Substitutions in a nanobody against a xylose isomerase-like TIM barrel protein

The target, from a Verrucomicrobiota bacterium: MLDEIAAPHVGYWHDMGHIQIKENLGFLDHAEWLRTIAHRTIGCHMQDVNWPGQDHQPPFLGDMKLEPLTRLLPENCQIVWELSPRLSSEEVIQSRGIWKERFGE

The starting nanobody: QVKLQESGGGLVQPGESLTLSCAVSVRISSINLNGWYRQAPGKQREMVASIILSGKTKYLDSVKGRFTVSRDNTKNTVKLQMNSLKPEDTAIYYCNAIQEVDDDFYMYWGQGTQVTVSS

Structure prediction before any mutation:
């Protein structure tokens, strides 16, 4: 919040995991936040979260309703995956496969 | 540096009640989420109940109506009231906490307390 206000000329990078944890703790509504900030959003640190706060999970293998949230990102948003280095290659392959199925990548 | 210490576990008969307590080493108002998890032998740890600062609660479907999570600000504890206990509730129960400090999240776990419901 404060960094966005203090530097309006700097684009917003959305941290999918961090904001999901804020929602889980009752600070905000994740989808509403994404809609509100969409016009400033240029990038996203993509990850999933196991409830309530285990982040850096492979997309689609955690507890988030990730597809509808991801579809709220602007078309030109740069997406960078933020995965735990402890993930197996099987988990990464599974996650990438689901991603391709849902988003056509 | 939050320490959590569970107490109140034990051996009970089906249909009986237990109250678990979790002592919190910091002011409980500084903890954003408190939770109870359980793990039975050979099973994954599962969320049983949680409560956030606003008082909103969340429960595992199989314990709804039987278990109640609450926070006691006077005693600085989190409690889990477990009524109508069943053998399937047998597990080690863990207290959990998430604290937000300067936009960072910290998760803490207790050591667990055994609850055994005889068959």
């Amino acid at each position: 919040m404060l960094d966005e206000i203090a530097a309006p000329h700097v684009g917003y990078w959305h941290d999918m995991g961090h904001i999901q944890i804020k929602e889980n703790l009752g600070f905000l509504d994740h989808a509403e936040w994404l809609r509100t900030i969409a016009h400033r959003t240029i990038g996203c640190h993509m990850q999933d979260v196991n409830w309530p706060g285990q982040d850096h999970q492979p997309p689609f293998l955690g507890d988030m309703k990730l597809e509808p949230l991801t579809r709220l990102l602007p078309e030109n948003c740069q997406i960078v995956w933020e995965l735990s280095p402890r993930l197996s290659s099987e988990e990464v392959i599974q996650s990438r496969g689901i991603w391709k199925e849902r988003f056509g990548e | 540096q939050v320490k959590l210490q569970e107490s109140g576990g034990g051996l009970v008969q089906p249909g009986e009640s237990l109250t678990l307590s979790c002592a919190v080493s910091v002011r409980i108002s500084s903890i954003n989420l408190n939770g109870w998890y359980r793990q039975a032998p050979g099973k994954q740890r599962e969320m049983v109940a949680s409560i956030i600062l606003s008082g909103k609660t969340k429960y595992l479907d199989s314990v709804k109506g039987r278990f109640t999570v609450s926070r006691d600000n006077t005693k600085n504890t989190v409690k889990l009231q477990m009524n109508s206990l069943k053998p399937e509730d047998t597990a080690i129960y863990y207290c959990n906490a998430i604290q937000e400090v300067d936009d960072d999240f910290y998760m803490y776990w207790g050591q667990g307390t055994q609850v055994t419901v005889s068959s």

The site comprises the target's helical residues His18, Ile21, Lys22, Asn24 and Leu25 and its loop residues Gly26, Phe27, Trp51, Pro52 and Gly53. Numbering is sequential along each chain, not by an antibody scheme. All structures, and all verdicts on binding, are computed rather than measured. Each trial alters the best design so far, initially the starting nanobody.

Trial 1. What does N32Y+F105D do?

Result: It is expected to reduce affinity sharply, and no reliable pose emerges. The binder's Phe105, in CDR3, had rested against target His18, Ile21, Lys22 and Leu25. A short, charged aspartate probably covers this largely nonpolar surface poorly, while tyrosine may crowd CDR1's contact with target Leu25 and Phe27.

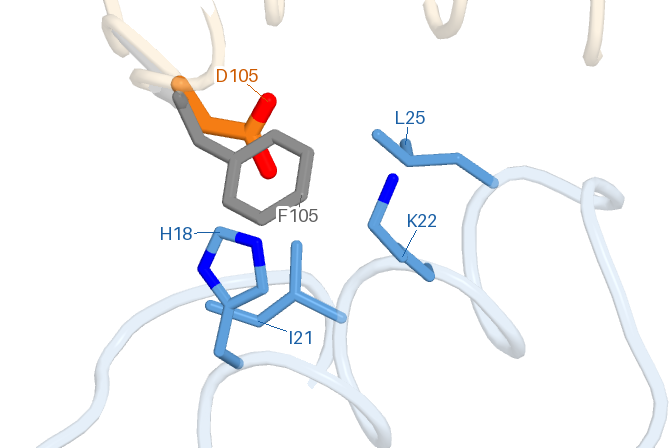
F105D overlaid on the earlier pose near His18, Ile21, Lys22 and Leu25, with the old side chain gray, the new orange and target residues blue. Throughout, dashed lines are the polar contacts of just the one model drawn; some don't hold up in repeat predictions, and the text doesn't count them.

Trial 2. How does N32D+S50G+I52F+I98N compare?

Result: Affinity is expected to stay about the same, and the starting design is retained. Binder Asp32 still meets target Leu25 and Phe27. In CDR2, the larger Phe52 keeps target Leu25 and adds Gly26 and Trp51, and the unchanged Glu100 gains a salt bridge to target Lys22. Losses may offset this: Gly50 leaves target Trp51, Asn98 only grazes Leu25 and Pro52, and Phe105 trades His18 for Pro52.

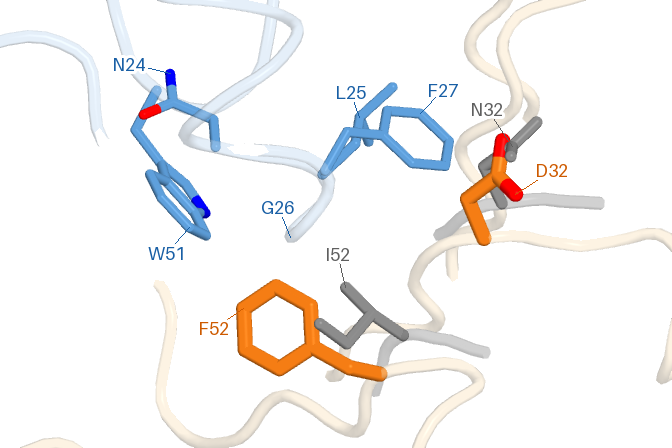
I52F and N32D beside target Leu25, Gly26, Phe27 and Trp51.

Trial 3. What follows from N32M+L33S+E100F+F105Y?

Result: The set is expected to reduce affinity greatly, leaving the pose uncertain. Serine removes much of the binder's Leu33, which lay against target Leu25 and Pro52. Tyr105 keeps a ring but may bury a hydroxyl without a partner.

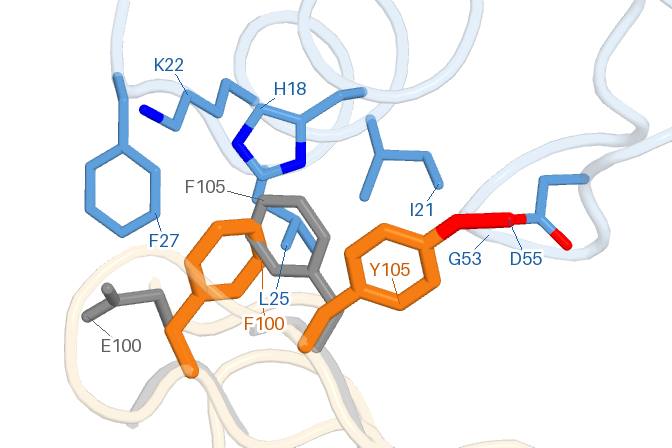
F105Y and E100F near target His18, Ile21, Lys22, Leu25 and Phe27.

Trial 4. What about S50T+I98V+D103E+F105L?

Result: These substitutions are expected to reduce affinity, and the binder cannot be placed with confidence. Its Asp103 had hydrogen-bonded to target His18 and formed a salt bridge with Lys22. Glutamate keeps the charge but may overreach, while Val98 and Leu105 offer less surface to target Leu25.

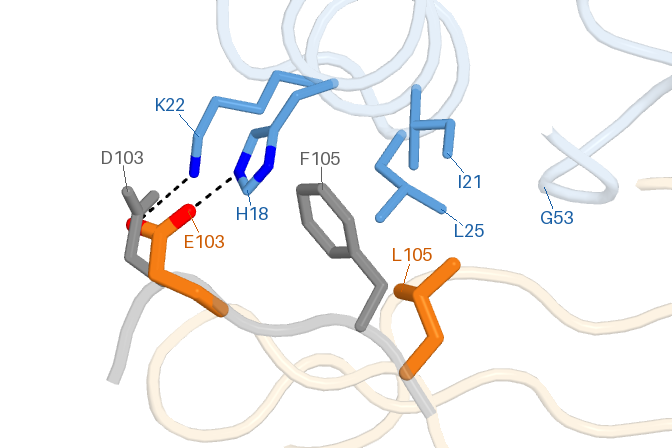
F105L and D103E near target His18, Ile21, Lys22 and Leu25.

Trial 5. How does E100F+D103N fare?

Result: The pair is expected to reduce affinity steeply, with no dependable pose. It removes negative charges from CDR3. Phe100 could plausibly suit target Phe27, but Asn103, though shaped like aspartate, cannot form the salt bridge to target Lys22.

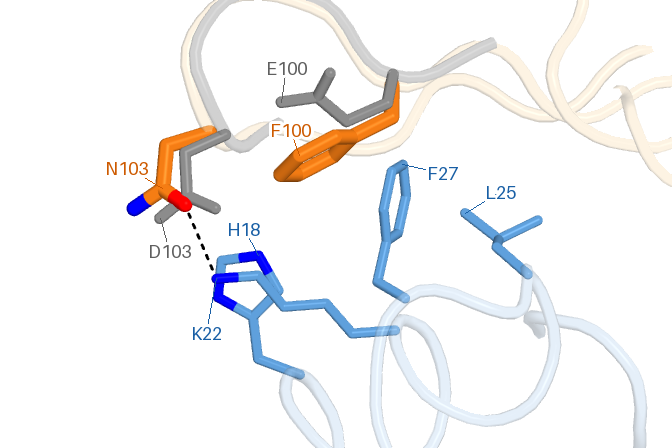
D103N and E100F near target His18, Lys22 and Phe27.

Trial 6. What happens with L33M+N96D?

Result: This is expected to reduce affinity by a wide margin, and the pose is unresolved. Methionine may fit target Leu25 and Pro52 less snugly than branched leucine. The binder's Asn96 had no stable target contact, so any effect of Asp96 is unexplained.

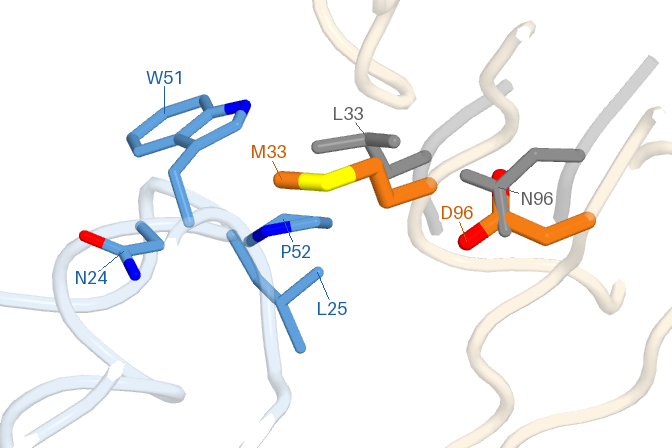
L33M and N96D near target Leu25, Trp51 and Pro52.

Trial 7. What is the effect of I52D+I98L?

Result: It is expected to reduce affinity markedly, without a trustworthy pose. Both binder isoleucines had leaned on target Leu25. Aspartate brings a charge to that hydrophobic contact, a likely cost, and Leu98 shifts a branch point near target Pro52.

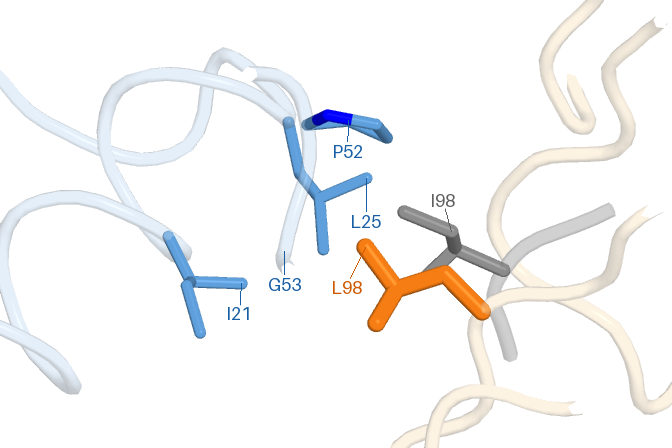
I98L near target Ile21, Leu25, Pro52 and Gly53.

Trial 8. Where does L33I+I52V lead?

Result: The pair is expected to reduce affinity heavily, and no clear binding arrangement appears. Both binder side chains stay hydrophobic, but one branches differently and the other is shorter. The fit around target Leu25 seems to depend on shape too.

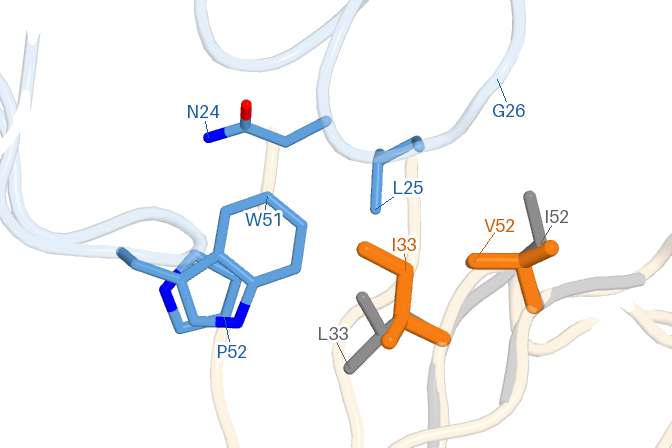
L33I and I52V overlaid on the earlier pose near target Leu25, Trp51 and Pro52.

Trial 9. What comes of N32A+N34L+K58G+E100Y?

Result: The set is expected to enhance affinity and becomes the best design so far. Binder Glu100 had touched target Phe27; Tyr100 also lies against Lys22, whose long carbon chain suits a ring. That may outweigh several losses: Ala32 keeps target Leu25 but not Phe27, Gly58 only brushes Trp51, Ile98 leaves Pro52, and Asp103's side chain loses its hydrogen bond to His18. Binder Leu34, like the asparagine it replaces, makes no lasting target contact. No single substitution can be credited.

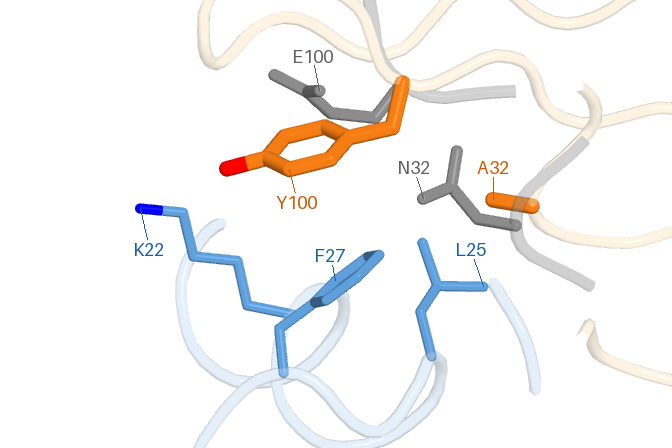
N32A and E100Y beside target Lys22, Leu25 and Phe27.

Trial 10. What does S50T+I52F+G58Y+Y100R bring?

Result: It is expected to reduce affinity severely, with the pose in doubt. Binder Arg100 puts a positive charge where tyrosine met target Lys22, inviting repulsion. The enlarged CDR2 side chains may also crowd target Trp51, although Phe52 was accommodated in trial 2.

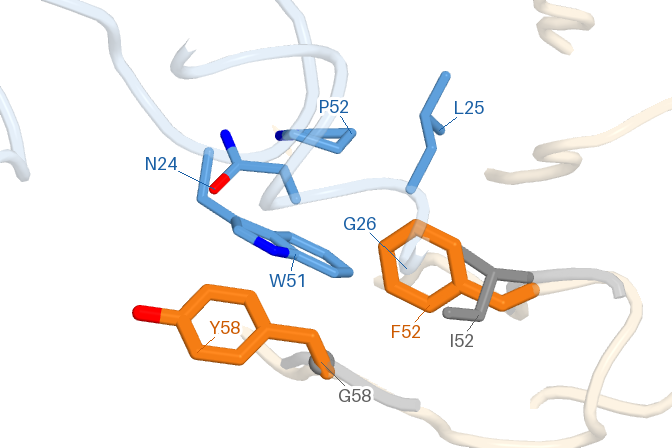
I52F and G58Y overlaid on the earlier pose near target Leu25, Gly26 and Trp51.

Trial 11. How does S50L+D103S perform?

Result: This pair is expected to reduce affinity drastically and yields no credible pose. Binder Ser103 cannot replace the salt bridge to target Lys22, and leucine may be too large where Ser50 had settled against target Trp51.

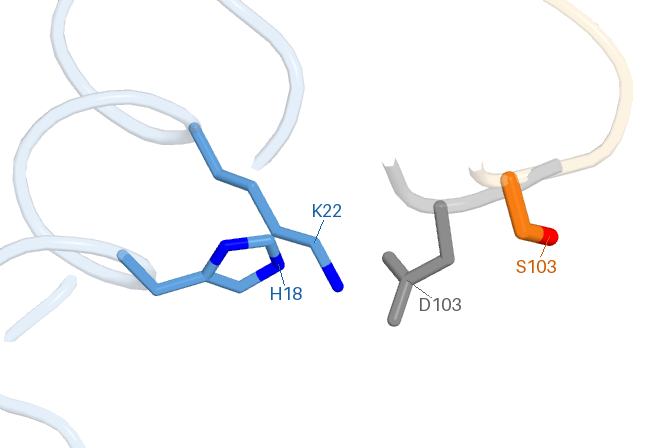
D103S overlaid on the earlier pose near target His18 and Lys22.

Trial 12. What about I52M+I98F+Y100W+F105H?

Result: Together they are expected to reduce affinity greatly, and the binder's placement is unclear. Bulkier rings at 98 and 100 may not fit around target Leu25 and Phe27, and binder His105 is more polar than the phenylalanine that covered target Ile21 and Leu25.

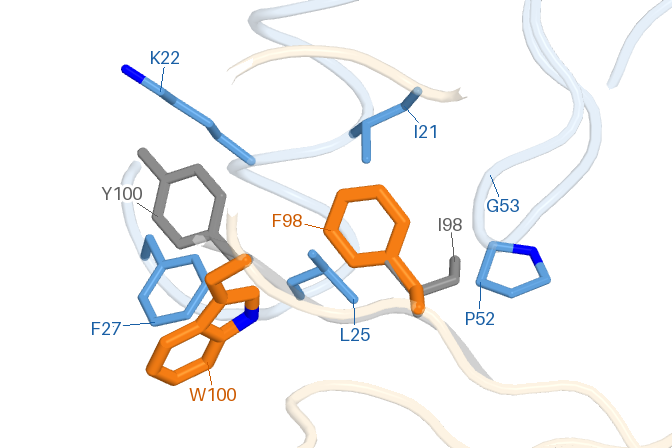
Y100W and I98F overlaid on the earlier pose near target Lys22, Leu25 and Phe27.

Trial 13. What results from L33P+T57S+I98S+M107H?

Result: The combination is expected to reduce affinity sharply, with no settled pose. Proline may distort CDR1 while removing the binder leucine that met target Leu25 and Pro52. The other replaced residues had only glancing contacts.

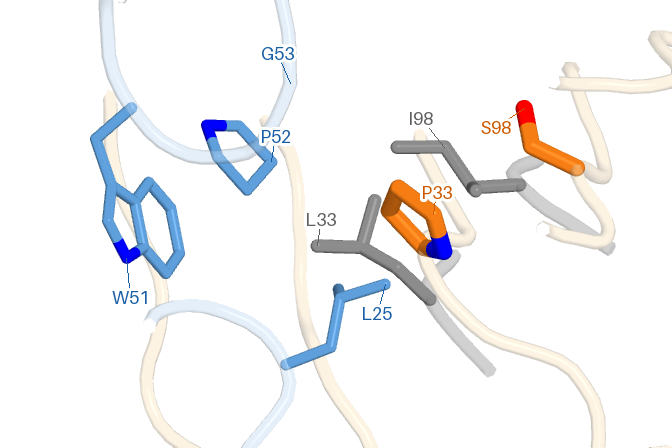
L33P and I98S near target Leu25, Pro52 and Gly53.

Trial 14. How does A32N+L34V+G58K+Y100F fare?

Result: It is expected to reduce affinity steeply, and no pose is convincing. Binder positions 32 and 58 revert to their starting residues, and the ring beside target Lys22 and Phe27 loses its hydroxyl. The hydroxyl may matter, but the earlier contacts do not explain so large a drop.

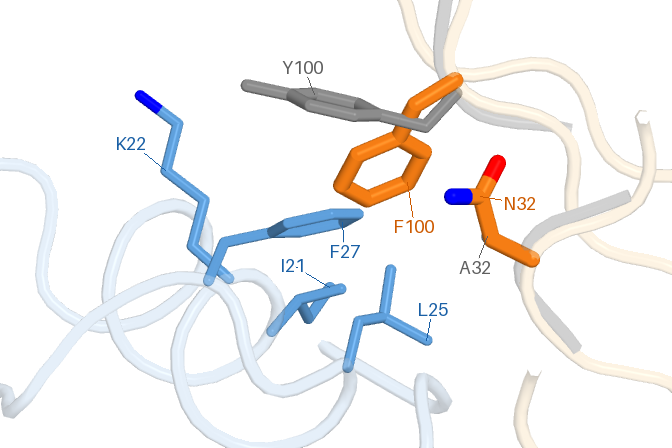
Y100F and A32N overlaid on the earlier pose near target Lys22, Leu25 and Phe27.

Trial 15. What does G58W+D103A+F105Q+M107Y do?

Result: The set is expected to reduce affinity dramatically, leaving no reliable pose. Binder Ala103 has no charge for target Lys22, and Gln105 puts a polar amide where a ring met target Ile21 and Leu25. These likely costs obscure any effect of Trp58 or Tyr107.

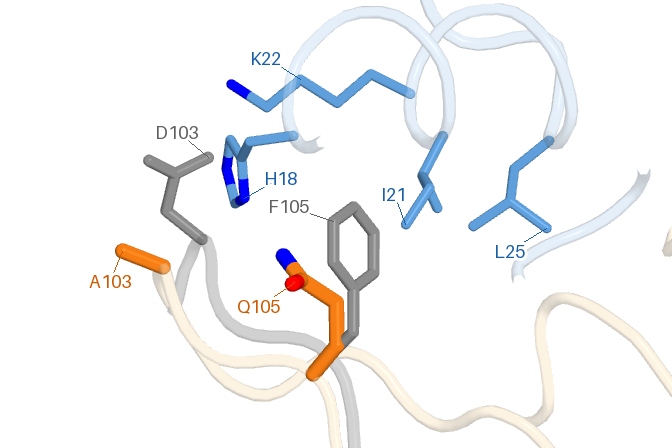
F105Q and D103A overlaid on the earlier pose near target His18, Ile21, Lys22 and Leu25.

Trial 16. What follows from I52S+G58R+Y100E+F105A?

Result: This is expected to reduce affinity substantially, and the pose is undetermined. The binder gives up Ile52, Tyr100 and Phe105 together, probably stripping much of its cover from target Ile21, Lys22, Leu25 and Phe27.

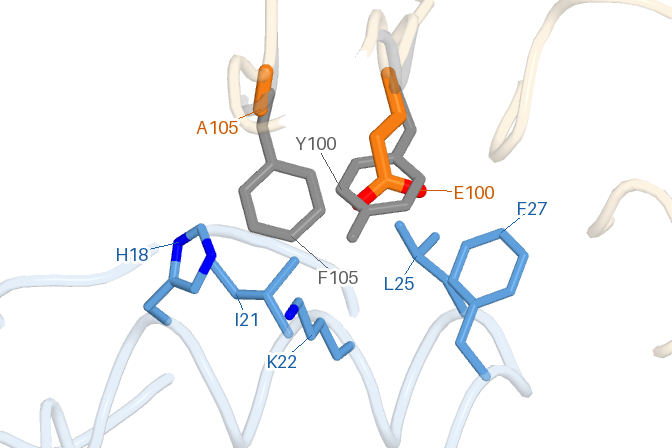
F105A and Y100E overlaid on the earlier pose near target Ile21, Lys22, Leu25 and Phe27.

Trial 17. What happens with L53R+M107Y?

Result: The pair is expected to enhance affinity and is carried forward as the best design so far. Binder Met107 only skimmed target Gly53, whereas Tyr107 hydrogen-bonds to its backbone, which the lack of a side chain leaves accessible. Binder Arg53 lightly touches target Phe27, where leucine had no steady contact. The hydrogen bond seems the likelier contributor, though neither substitution is tested alone.

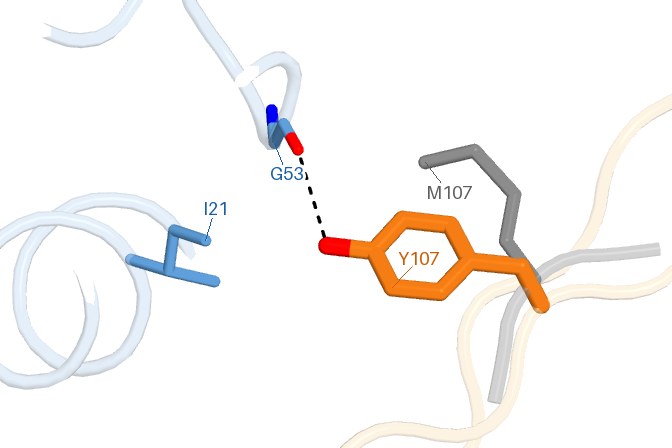
M107Y beside target Ile21 and Gly53.

Trial 18. How does G58D+Y107F compare?

Result: It is expected to reduce affinity and is not kept. Binder Phe107 rests against target Gly53 but lacks the hydroxyl for the hydrogen bond. Binder Asp58 makes more contact with target Trp51 than glycine did, though placing a charge there may itself be costly.

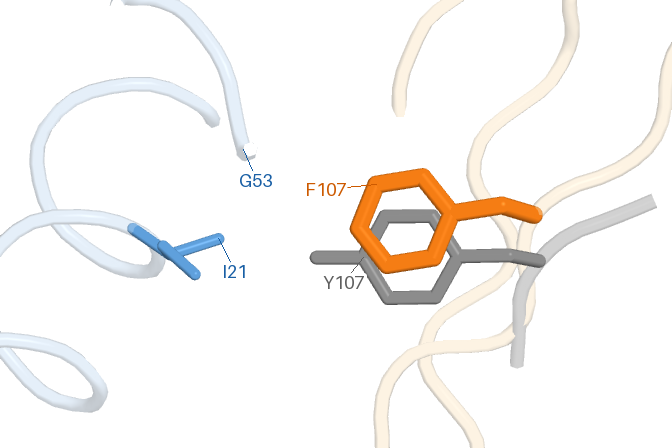
Y107F beside target Ile21 and Gly53.

The best design overall comes from trial 17 and carries N32A+N34L+L53R+K58G+E100Y+M107Y. It is expected to enhance affinity greatly over the start, and its interface is predicted with moderate confidence.

Its sequence: QVKLQESGGGLVQPGESLTLSCAVSVRISSIALLGWYRQAPGKQREMVASIIRSGKTGYLDSVKGRFTVSRDNTKNTVKLQMNSLKPEDTAIYYCNAIQYVDDDFYYYWGQGTQVTVSS

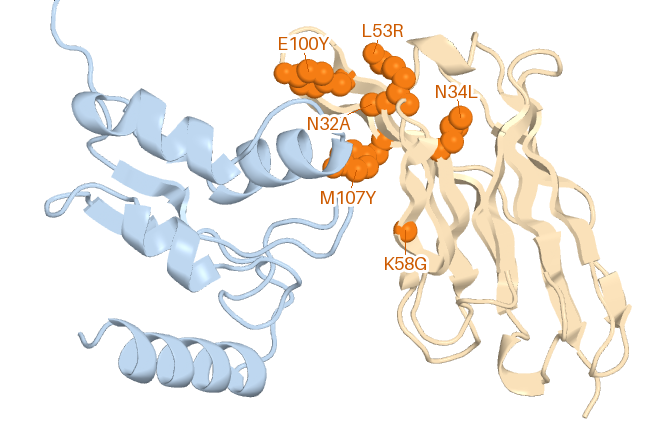
The final complex, with the target pale blue, the binder pale orange and side chains that differ from the start as orange spheres.

Because substitutions always came in groups, preferences at single positions are inferences. The predictions favor a close hydrophobic fit around target Leu25, supplied by the binder's Ala32, Leu33, Ile52, Ile98 and Phe105, with that phenylalanine also covering target His18, Ile21 and Lys22. Target Trp51 is met by binder Ser50 and framework Met47.

They also favor well-placed polar groups. Binder Asp103 pairs with target Lys22 and, in the final model, hydrogen-bonds to His18 through both backbone and side chain. Binder Tyr100 lies against target Phe27 and Lys22 and hydrogen-bonds to the lysine, while Tyr107 bonds to the backbone of target Gly53.

Above all, the predictions argue against replacing binder Leu33, Asp103 or Phe105: every variant that does so is expected to reduce affinity, even with a similar side chain. They also discourage removing either tyrosine's hydroxyl, putting a charge at binder position 52 or 105, or placing a positive residue opposite target Lys22.